Designing a binder for a mixed greasy and charged site on ribosomal protein eS4

Some binding sites are mostly greasy and some are mostly charged. This one is both, and that is its chemical problem. The target is small ribosomal subunit protein eS4 from Candidatus Altarchaeales, a component of the small ribosomal subunit. At the chosen site, a small hydrophobic patch of phenylalanine, isoleucine and leucine sits among lysines, aspartates and glutamates. A binder has to cover the greasy part while placing its own charges near opposite ones. A side chain that suits one spot may be wrong a few ångströms away.

The structures here are computer models, and every judgment of binding comes from a model's scoring of the interface, not from an experiment. Whether any of these designs really binds is unknown.

Target sequence, eS4: MHTKRISAGFGKYPKKLSTPRGPHKKDESFPLTYVIRDMLKFADNSRETDKILREGNVLVDGRMIKDGNFGIGIMDVLSFPKINKHYRLVPSTIKSRNLLLKETSEEEAKFKLAKVTEKHIVKGNKIQISTEDGYSFLINKNDDNAKINTKDTIVFDISSKKKAIKEILKFKEGAIALIIKGRNKGKEGKIVNITEGTKNIPSSTKVGDIETSTEYVLVIGEETPLIQITSLTPQP

The binder is a minibinder of 75 residues, built mostly from helices.
Starting binder sequence: QYYSIDDAPNMTLKEFKEFLYKVKGERGKRLFAILKKALKESKTAEELKEKLKFSASLIMQIFIDKNAERLLKEQ

Backbone model:
């Protein structure tokens, strides 16, 4: 067996599967059954996969998921506690593949990186933060974490029920970012320049020597990445 | 016809062979052949687990995770 450091599966989405459930958009996610059976090849068929799930062998972002139609997507953490194996879904640089599973350490699997998409002032002197993949946080305005803005990355603990905030990664020049969509997905680099958008031209961000839409940029570190993603370019 | 992944940790190698052949047929024979080769080529439990992580179903990984040291001694 020669090593293929590629993802556990190849990115072709099977024709006419049921619509995935969950917080991810359906065209940006895969059913958990597909990931286990076809990407990881941990099971031969749906029946075996459903058995694995129903017996409580699988965590997504630290939560036991028993539904094979649950959709998982970019930056989700997939864990198999009985064998102490953890994976993060990351963008693939391969044109025909949207995602790959990057095996990750037990330590890296304890936290999730999520892009902030909404910030609202709510009653009680608090703000509500929403992330791209459907998480919400309620933060007192007096808390230092209240300085978080859209496009920033929230880093939070998924090993406990409380989803405690570990760190805020600011969207700014000098930060380390990952491109999560578009023709340059899977590439990472330092934010060199940010060009504000106008009515007619969306904001763009230069990541290393790559210009891309700001919408496609996820901050993953201040000076160095918090997670290992540099192996996102699998061999053919 | 049906199995639980909880059955695997307590099997002997012979029982696991018979189980794989019964439940997975020809694929079970190929999986068992891969396991036997990896056992012959490995000196530590960690080598065995590493050789099998990309070519093994979850049930085989659970079996090996529980039994690797015992199986290597039995050689």

In the starting model, the binder's last helix covers the greasy patch. Its Leu58 packs on target Phe42, Ile52, Phe80 and Ile83, with Gln61 and Ile62 alongside. Charged residues work around this center: binder Lys24 and Arg27 face target Asp44, and binder Asp6 pairs with target Lys82. Near the binder's start, Tyr3 and Ser4 hydrogen-bond to target Glu48 and Glu55. Each trial below changes the working design, which is replaced only when a change is predicted to do better.

What happens if a small residue in the binder's first loop becomes a large aromatic one, Ser4 to Tyr? This mutation is predicted to impair binding, so the working design stays as it is. Ser4 starts with a hydrogen bond to target Glu55. The model finds no reliable placement for the Tyr4 variant, so its new contacts cannot be read. Tyr can also hydrogen-bond, so its much greater bulk is the likelier difficulty.

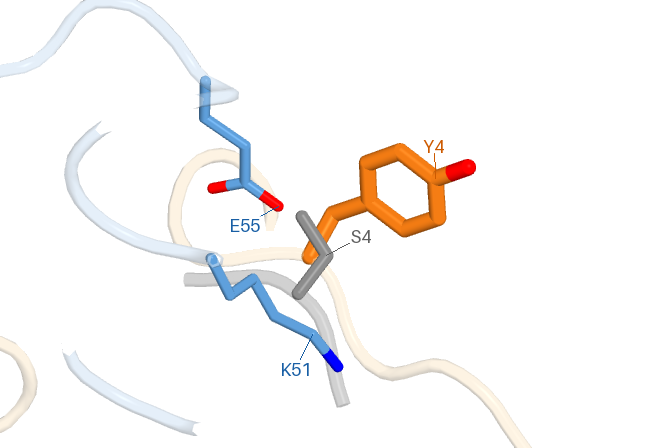
Close-up of Ser4 to Tyr near target Lys51 and Glu55, with the old side chain in gray, the new one in orange and the target's residues in blue. Only one of the repeated predictions is pictured each time, with dashes for its possible hydrogen bonds; the text follows the consensus of the predictions, so the two can differ.

Can an aromatic ring replace a positive charge at the start of the third helix, Arg27 to Tyr? Predicted binding is weaker, and the mutation is not kept. Arg27 packs on target Asp44 and forms a salt bridge with it. Tyr is neutral at this position and cannot keep that charge pair, which may be part of the cost. The variant's position on the target is too uncertain to show what replaces it.

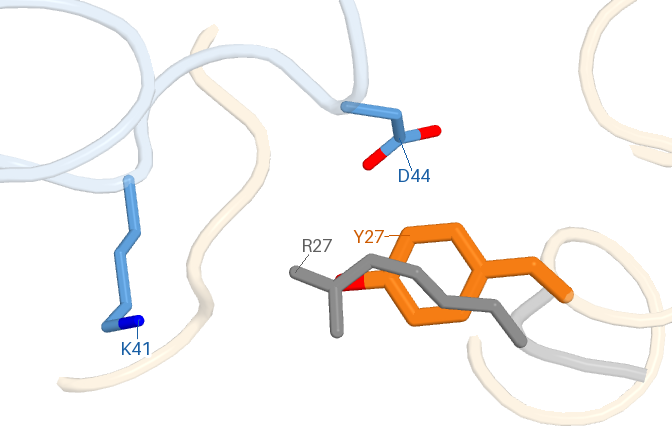
Close-up of Arg27 to Tyr, with target Lys41 and Asp44 drawn.

Does the same swap of charge for ring work on the second helix, with Lys24 to Tyr? Predicted affinity falls, and the working design is again unchanged. Lys24 forms salt bridges with two target acids, Asp44 and Glu48. Tyr24 brings no positive charge to answer them, a plausible reason for the loss, although here too the model gives no dependable pose to inspect.

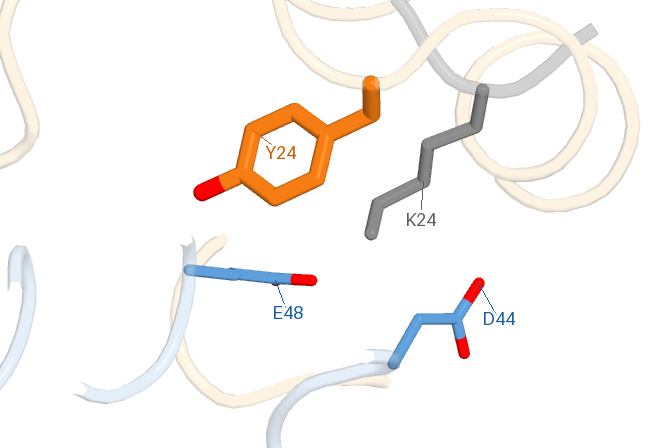
Close-up of Lys24 to Tyr, with target Asp44 and Glu48 drawn.

How much does the greasy center depend on side-chain size, if Leu58 is cut back to Ala? Leu58 to Ala is predicted to impair binding and is set aside. Leu58 packs on target Phe42, Ile52, Phe80 and Ile83, and its backbone hydrogen-bonds to the backbone of Phe42. Ala is still hydrophobic but much smaller, so it probably covers less of this patch. The variant's own contacts remain unknown, because its modelled placement is not trustworthy.

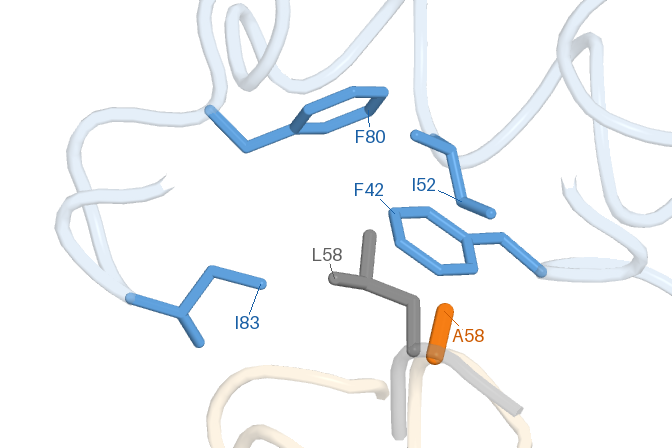
Close-up of Leu58 to Ala, laid onto the earlier design's pose, with target Phe42, Ile52, Phe80 and Ile83 drawn.

Does the length of an acidic side chain matter on the first helix, with Asp6 to Glu? Predicted binding is about the same, so the working design keeps Asp6. Asp6 has a salt bridge with target Lys82 but also lies close to target Glu55, a like charge. In the Glu6 model the salt bridge is gone and the nearby Glu55 remains, while binder Tyr3 shifts from target Glu48 to target Lys51. The negative charge itself is preserved, which may be why so little changes overall.

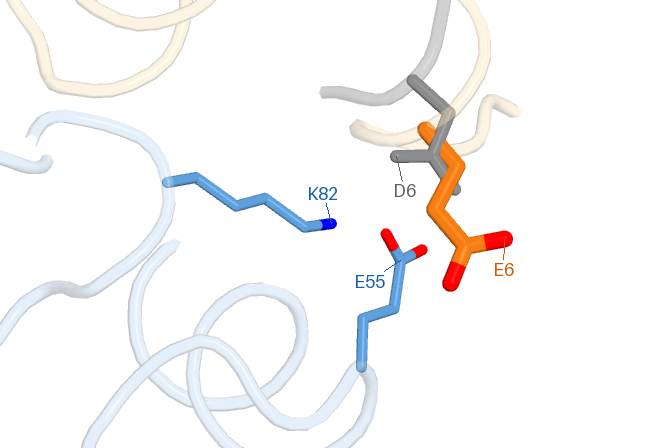
Close-up of Asp6 to Glu, with target Glu55 and Lys82 drawn.

Would a negative charge at the very first residue help, with Gln1 to Asp near target Arg47? The mutation leaves predicted affinity essentially unchanged, and Gln1 stays. Opposite charges sound promising, but both Gln1 and Asp1 make only slight contact with Arg47. A side chain so lightly engaged probably has little influence either way.

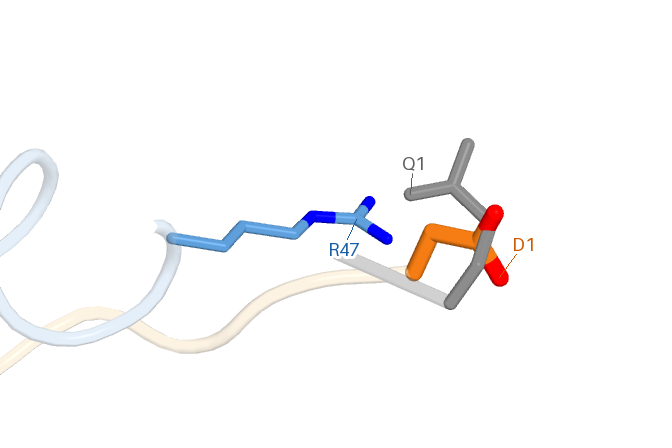
Close-up of Gln1 to Asp, with target Arg47 drawn.

What if a branched aliphatic residue on the first helix becomes a flat aromatic one, Ile5 to Phe? Predicted binding is much stronger, and Phe5 joins the working design. Ile5 packs only on target Asn57. Phe5 instead packs on target Lys51, Ile52 and Glu55, and its backbone hydrogen-bonds to Glu55. Nearby, binder Tyr3 moves from Glu48 to Lys51, and Leu58 now also packs on Asn57. The larger hydrophobic surface of Phe is a likely source of the gain.

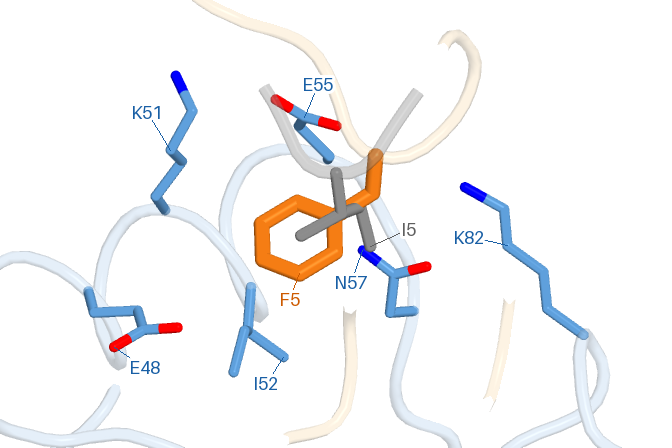
Close-up of Ile5 to Phe, with target Glu48, Lys51, Ile52, Glu55, Asn57 and Lys82 drawn.

With Phe5 in place, does the greasy center also prefer an aromatic ring, Leu58 to Phe? Predicted affinity barely moves, and Leu58 is retained. Both side chains pack on target Phe42, Ile52, Asn57, Phe80 and Ile83, and both keep the backbone hydrogen bond to Phe42. With the same set of contacts, a similar result is reasonable: both residues are large and hydrophobic.

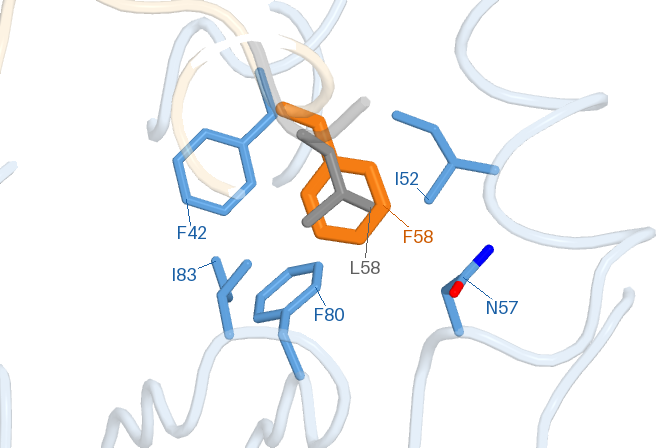
Close-up of Leu58 to Phe, with target Phe42, Ile52, Asn57, Phe80 and Ile83 drawn.

What does a greasy side chain do just before that helix, in the loop, with Ser57 to Leu? It is predicted to improve binding, and Leu57 is carried forward. Ser57 only brushes target Lys41, Phe42 and Glu48, whereas Leu57 packs on target Ala43 and Asp44. The model also loses a salt bridge between binder Lys53 and target Glu103. Leu's added hydrophobic bulk may more than repay that loss.

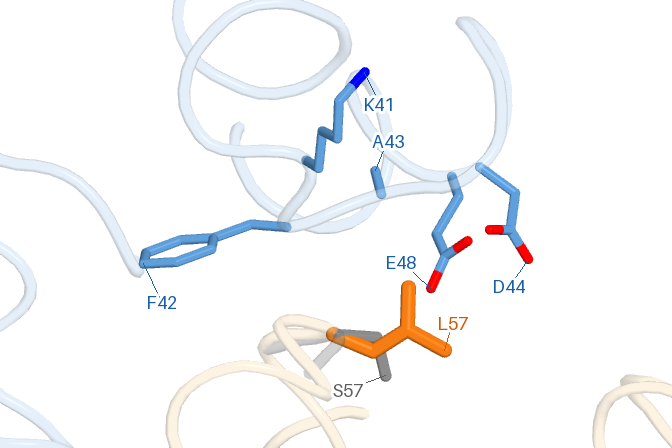
Close-up of Ser57 to Leu, with target Lys41, Phe42, Ala43, Asp44 and Glu48 drawn.

What if two mutations come together, Arg27 to His and Leu58 to Phe? The pair is predicted to improve binding, and both enter the working design. His27 only grazes target Asp44, where Arg27 had a salt bridge. Phe58 keeps the contacts of Leu58 and adds Asn57. Elsewhere, Phe5 gains packing on target Lys82 and binder Phe54 gains packing on target Leu40, while Ser4 loses its hydrogen bond to Glu55. The extra packing may outweigh the lost polar contacts. Leu58 to Phe made little difference alone in an earlier working design, but His27 has not been tried alone, so the credit cannot be divided.

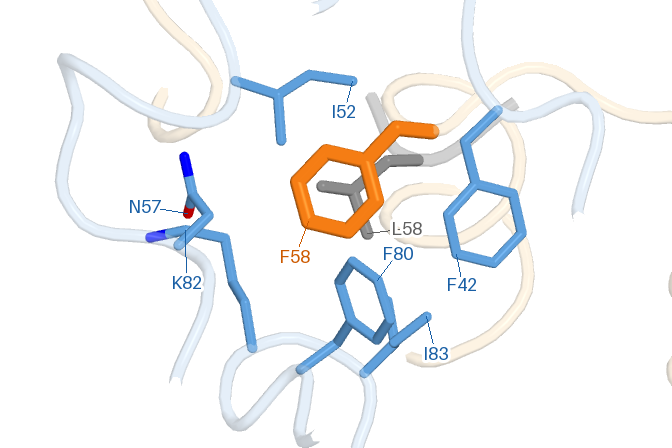
Close-up of Leu58 to Phe from the paired change, with target Phe42, Ile52, Asn57, Phe80, Lys82 and Ile83 drawn.

Can a ring replace the lysine on the fourth helix, with Lys53 to Tyr? Predicted binding is weaker, and Lys53 stays. Lys53 lies lightly against target Leu40, Phe42 and Glu103; Tyr53 lies just as lightly against Lys85 and Glu103. Some contacts appear, including a hydrogen bond from Gln61 to Lys85, but Phe5 loses Lys82, Phe54 loses Leu40 and Asp65 loses Ile83. Losing a positive charge near Glu103 may also contribute.

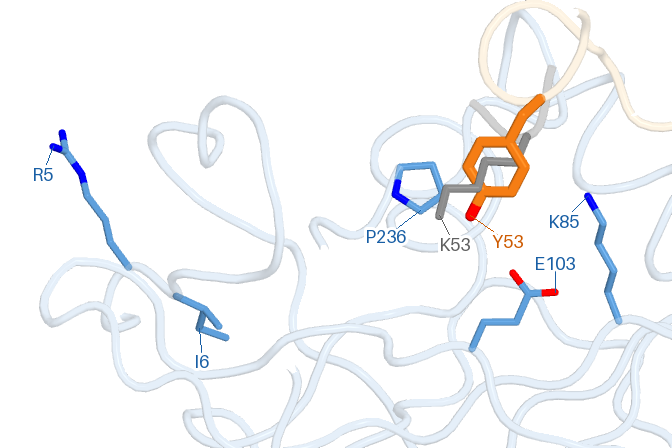
Close-up of Lys53 to Tyr, with target Arg5, Ile6, Lys85, Glu103 and Pro236 drawn.

What does an aromatic, polar side chain offer farther along the last helix, with Asp65 to His? Predicted affinity rises, and His65 becomes part of the working design. Asp65 packs on target Ile83. His65 keeps that packing and adds a hydrogen bond from its side chain to the backbone of Ile83. A ring that can both pack and hydrogen-bond plausibly suits this spot.

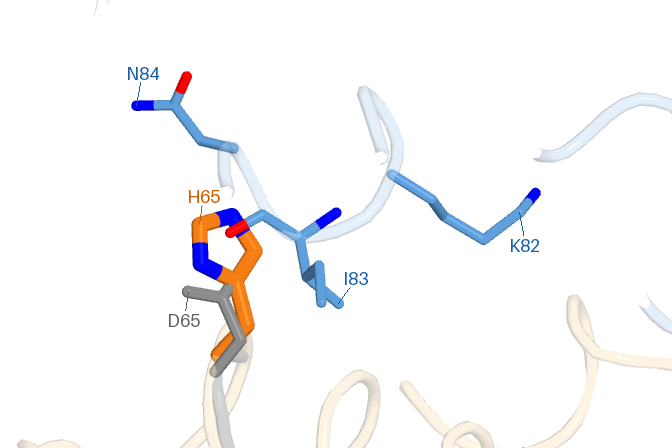
Close-up of Asp65 to His, with target Lys82, Ile83 and Asn84 drawn.

Is there room for more greasy bulk in the loop beside Leu57, with Ala56 to Leu? This mutation is predicted to impair binding, and Ala56 remains. Both Ala56 and Leu56 touch target Lys41 and Phe42 only lightly, so the larger side chain gains no real packing. Meanwhile, Phe54 loses its packing on Leu40. That may be part of the cost, but the contacts do not fully explain the result.

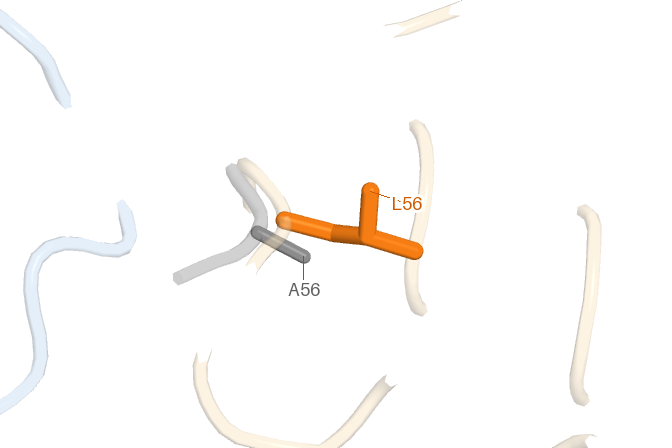
Close-up of Ala56 to Leu, where no target residue is close enough to be drawn.

Now that Phe5 packs well, could its neighbor be greasy too, with Asp6 to Ile? Predicted binding is much weaker, and Asp6 is kept. Asp6 holds a salt bridge with target Lys82, while Ile6 only skims Glu55. Hydrogen bonds to Glu55 appear from Ser4 and from the backbone of Phe5, yet they do not rescue the prediction. Replacing a negative charge with a greasy side chain beside a lysine is a likely reason.

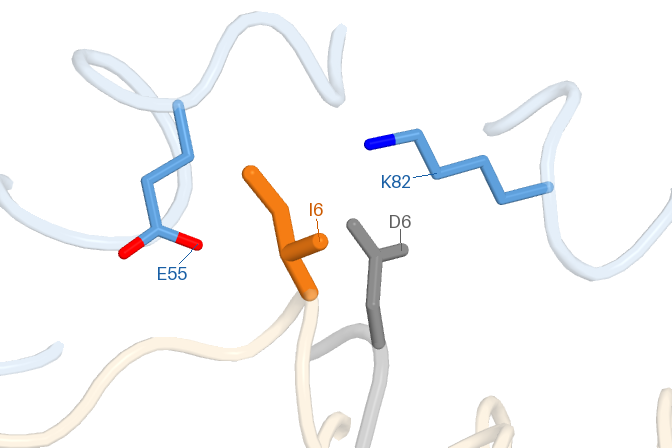
Close-up of Asp6 to Ile, with target Glu55 and Lys82 drawn.

And could Lys24 give way to an aliphatic residue of moderate size, Lys24 to Leu? The mutation is predicted to impair binding, so the lysine stays. Its salt bridges with target Asp44 and Glu48 vanish, and Leu24 finds no lasting contact on the target. The same two hydrogen bonds to Glu55 appear as with Ile6, again without making up the difference. As with Tyr24, the missing positive charge is a reasonable explanation.

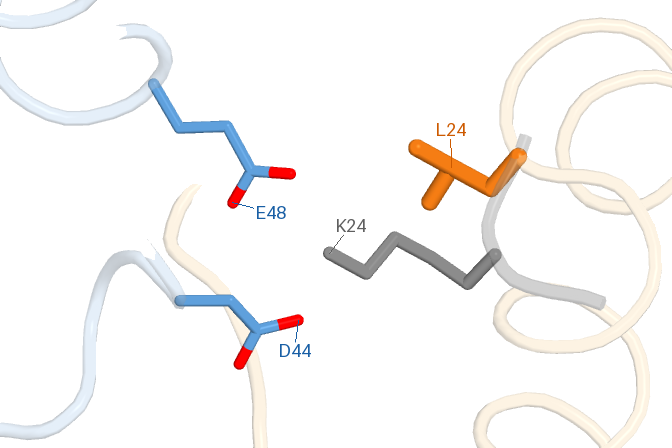
Close-up of Lys24 to Leu, with target Asp44 and Glu48 drawn.

The best design overall is therefore the one carrying Phe5, His27, Leu57, Phe58 and His65, and its predicted binding is much stronger than that of the start. In its final model, His27 hydrogen-bonds to target Asp44, and Leu57 packs on Phe42 and Ala43.
Final binder sequence: QYYSFDDAPNMTLKEFKEFLYKVKGEHGKRLFAILKKALKESKTAEELKEKLKFSALFIMQIFIHKNAERLLKEQ

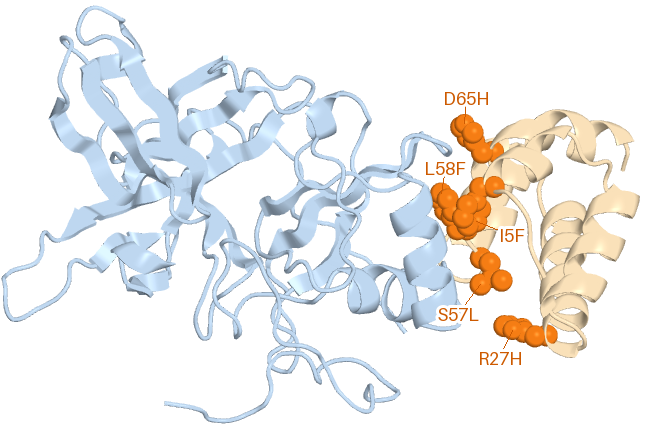
The whole final complex, with the target in pale blue, the binder in pale orange and the side chains that differ from the start shown as orange spheres.

What does this target want from a binder? The predictions favor a greasy center framed by well-placed charges. Position 58 needs a large hydrophobic side chain over Phe42, Ile52, Phe80 and Ile83: Ala is predicted to be too small, while Leu and Phe perform alike when compared directly. Phe at position 5 and Leu at position 57 extend that packing. His at 65 suits the edge by Ile83, where it can pack and hydrogen-bond.

Around this center, position 24 favors a lysine facing Asp44 and Glu48, since both neutral replacements are predicted to weaken binding. Position 6 favors an acid near Lys82; Asp and Glu score alike, but Ile is heavily penalized. Lys53 is preferred to Tyr near Glu103. Position 27 is less settled: Tyr is predicted to be worse than Arg, and His does well only as half of a pair.

The predictions advise against trading these charges for greasy or aromatic side chains, and against adding bulk at positions 4 and 56. Position 1, at the edge, appears to matter little, at least for Gln and Asp. The broader lesson is that a larger side chain helps where it finds target surface to pack on, and size alone is no guarantee of that.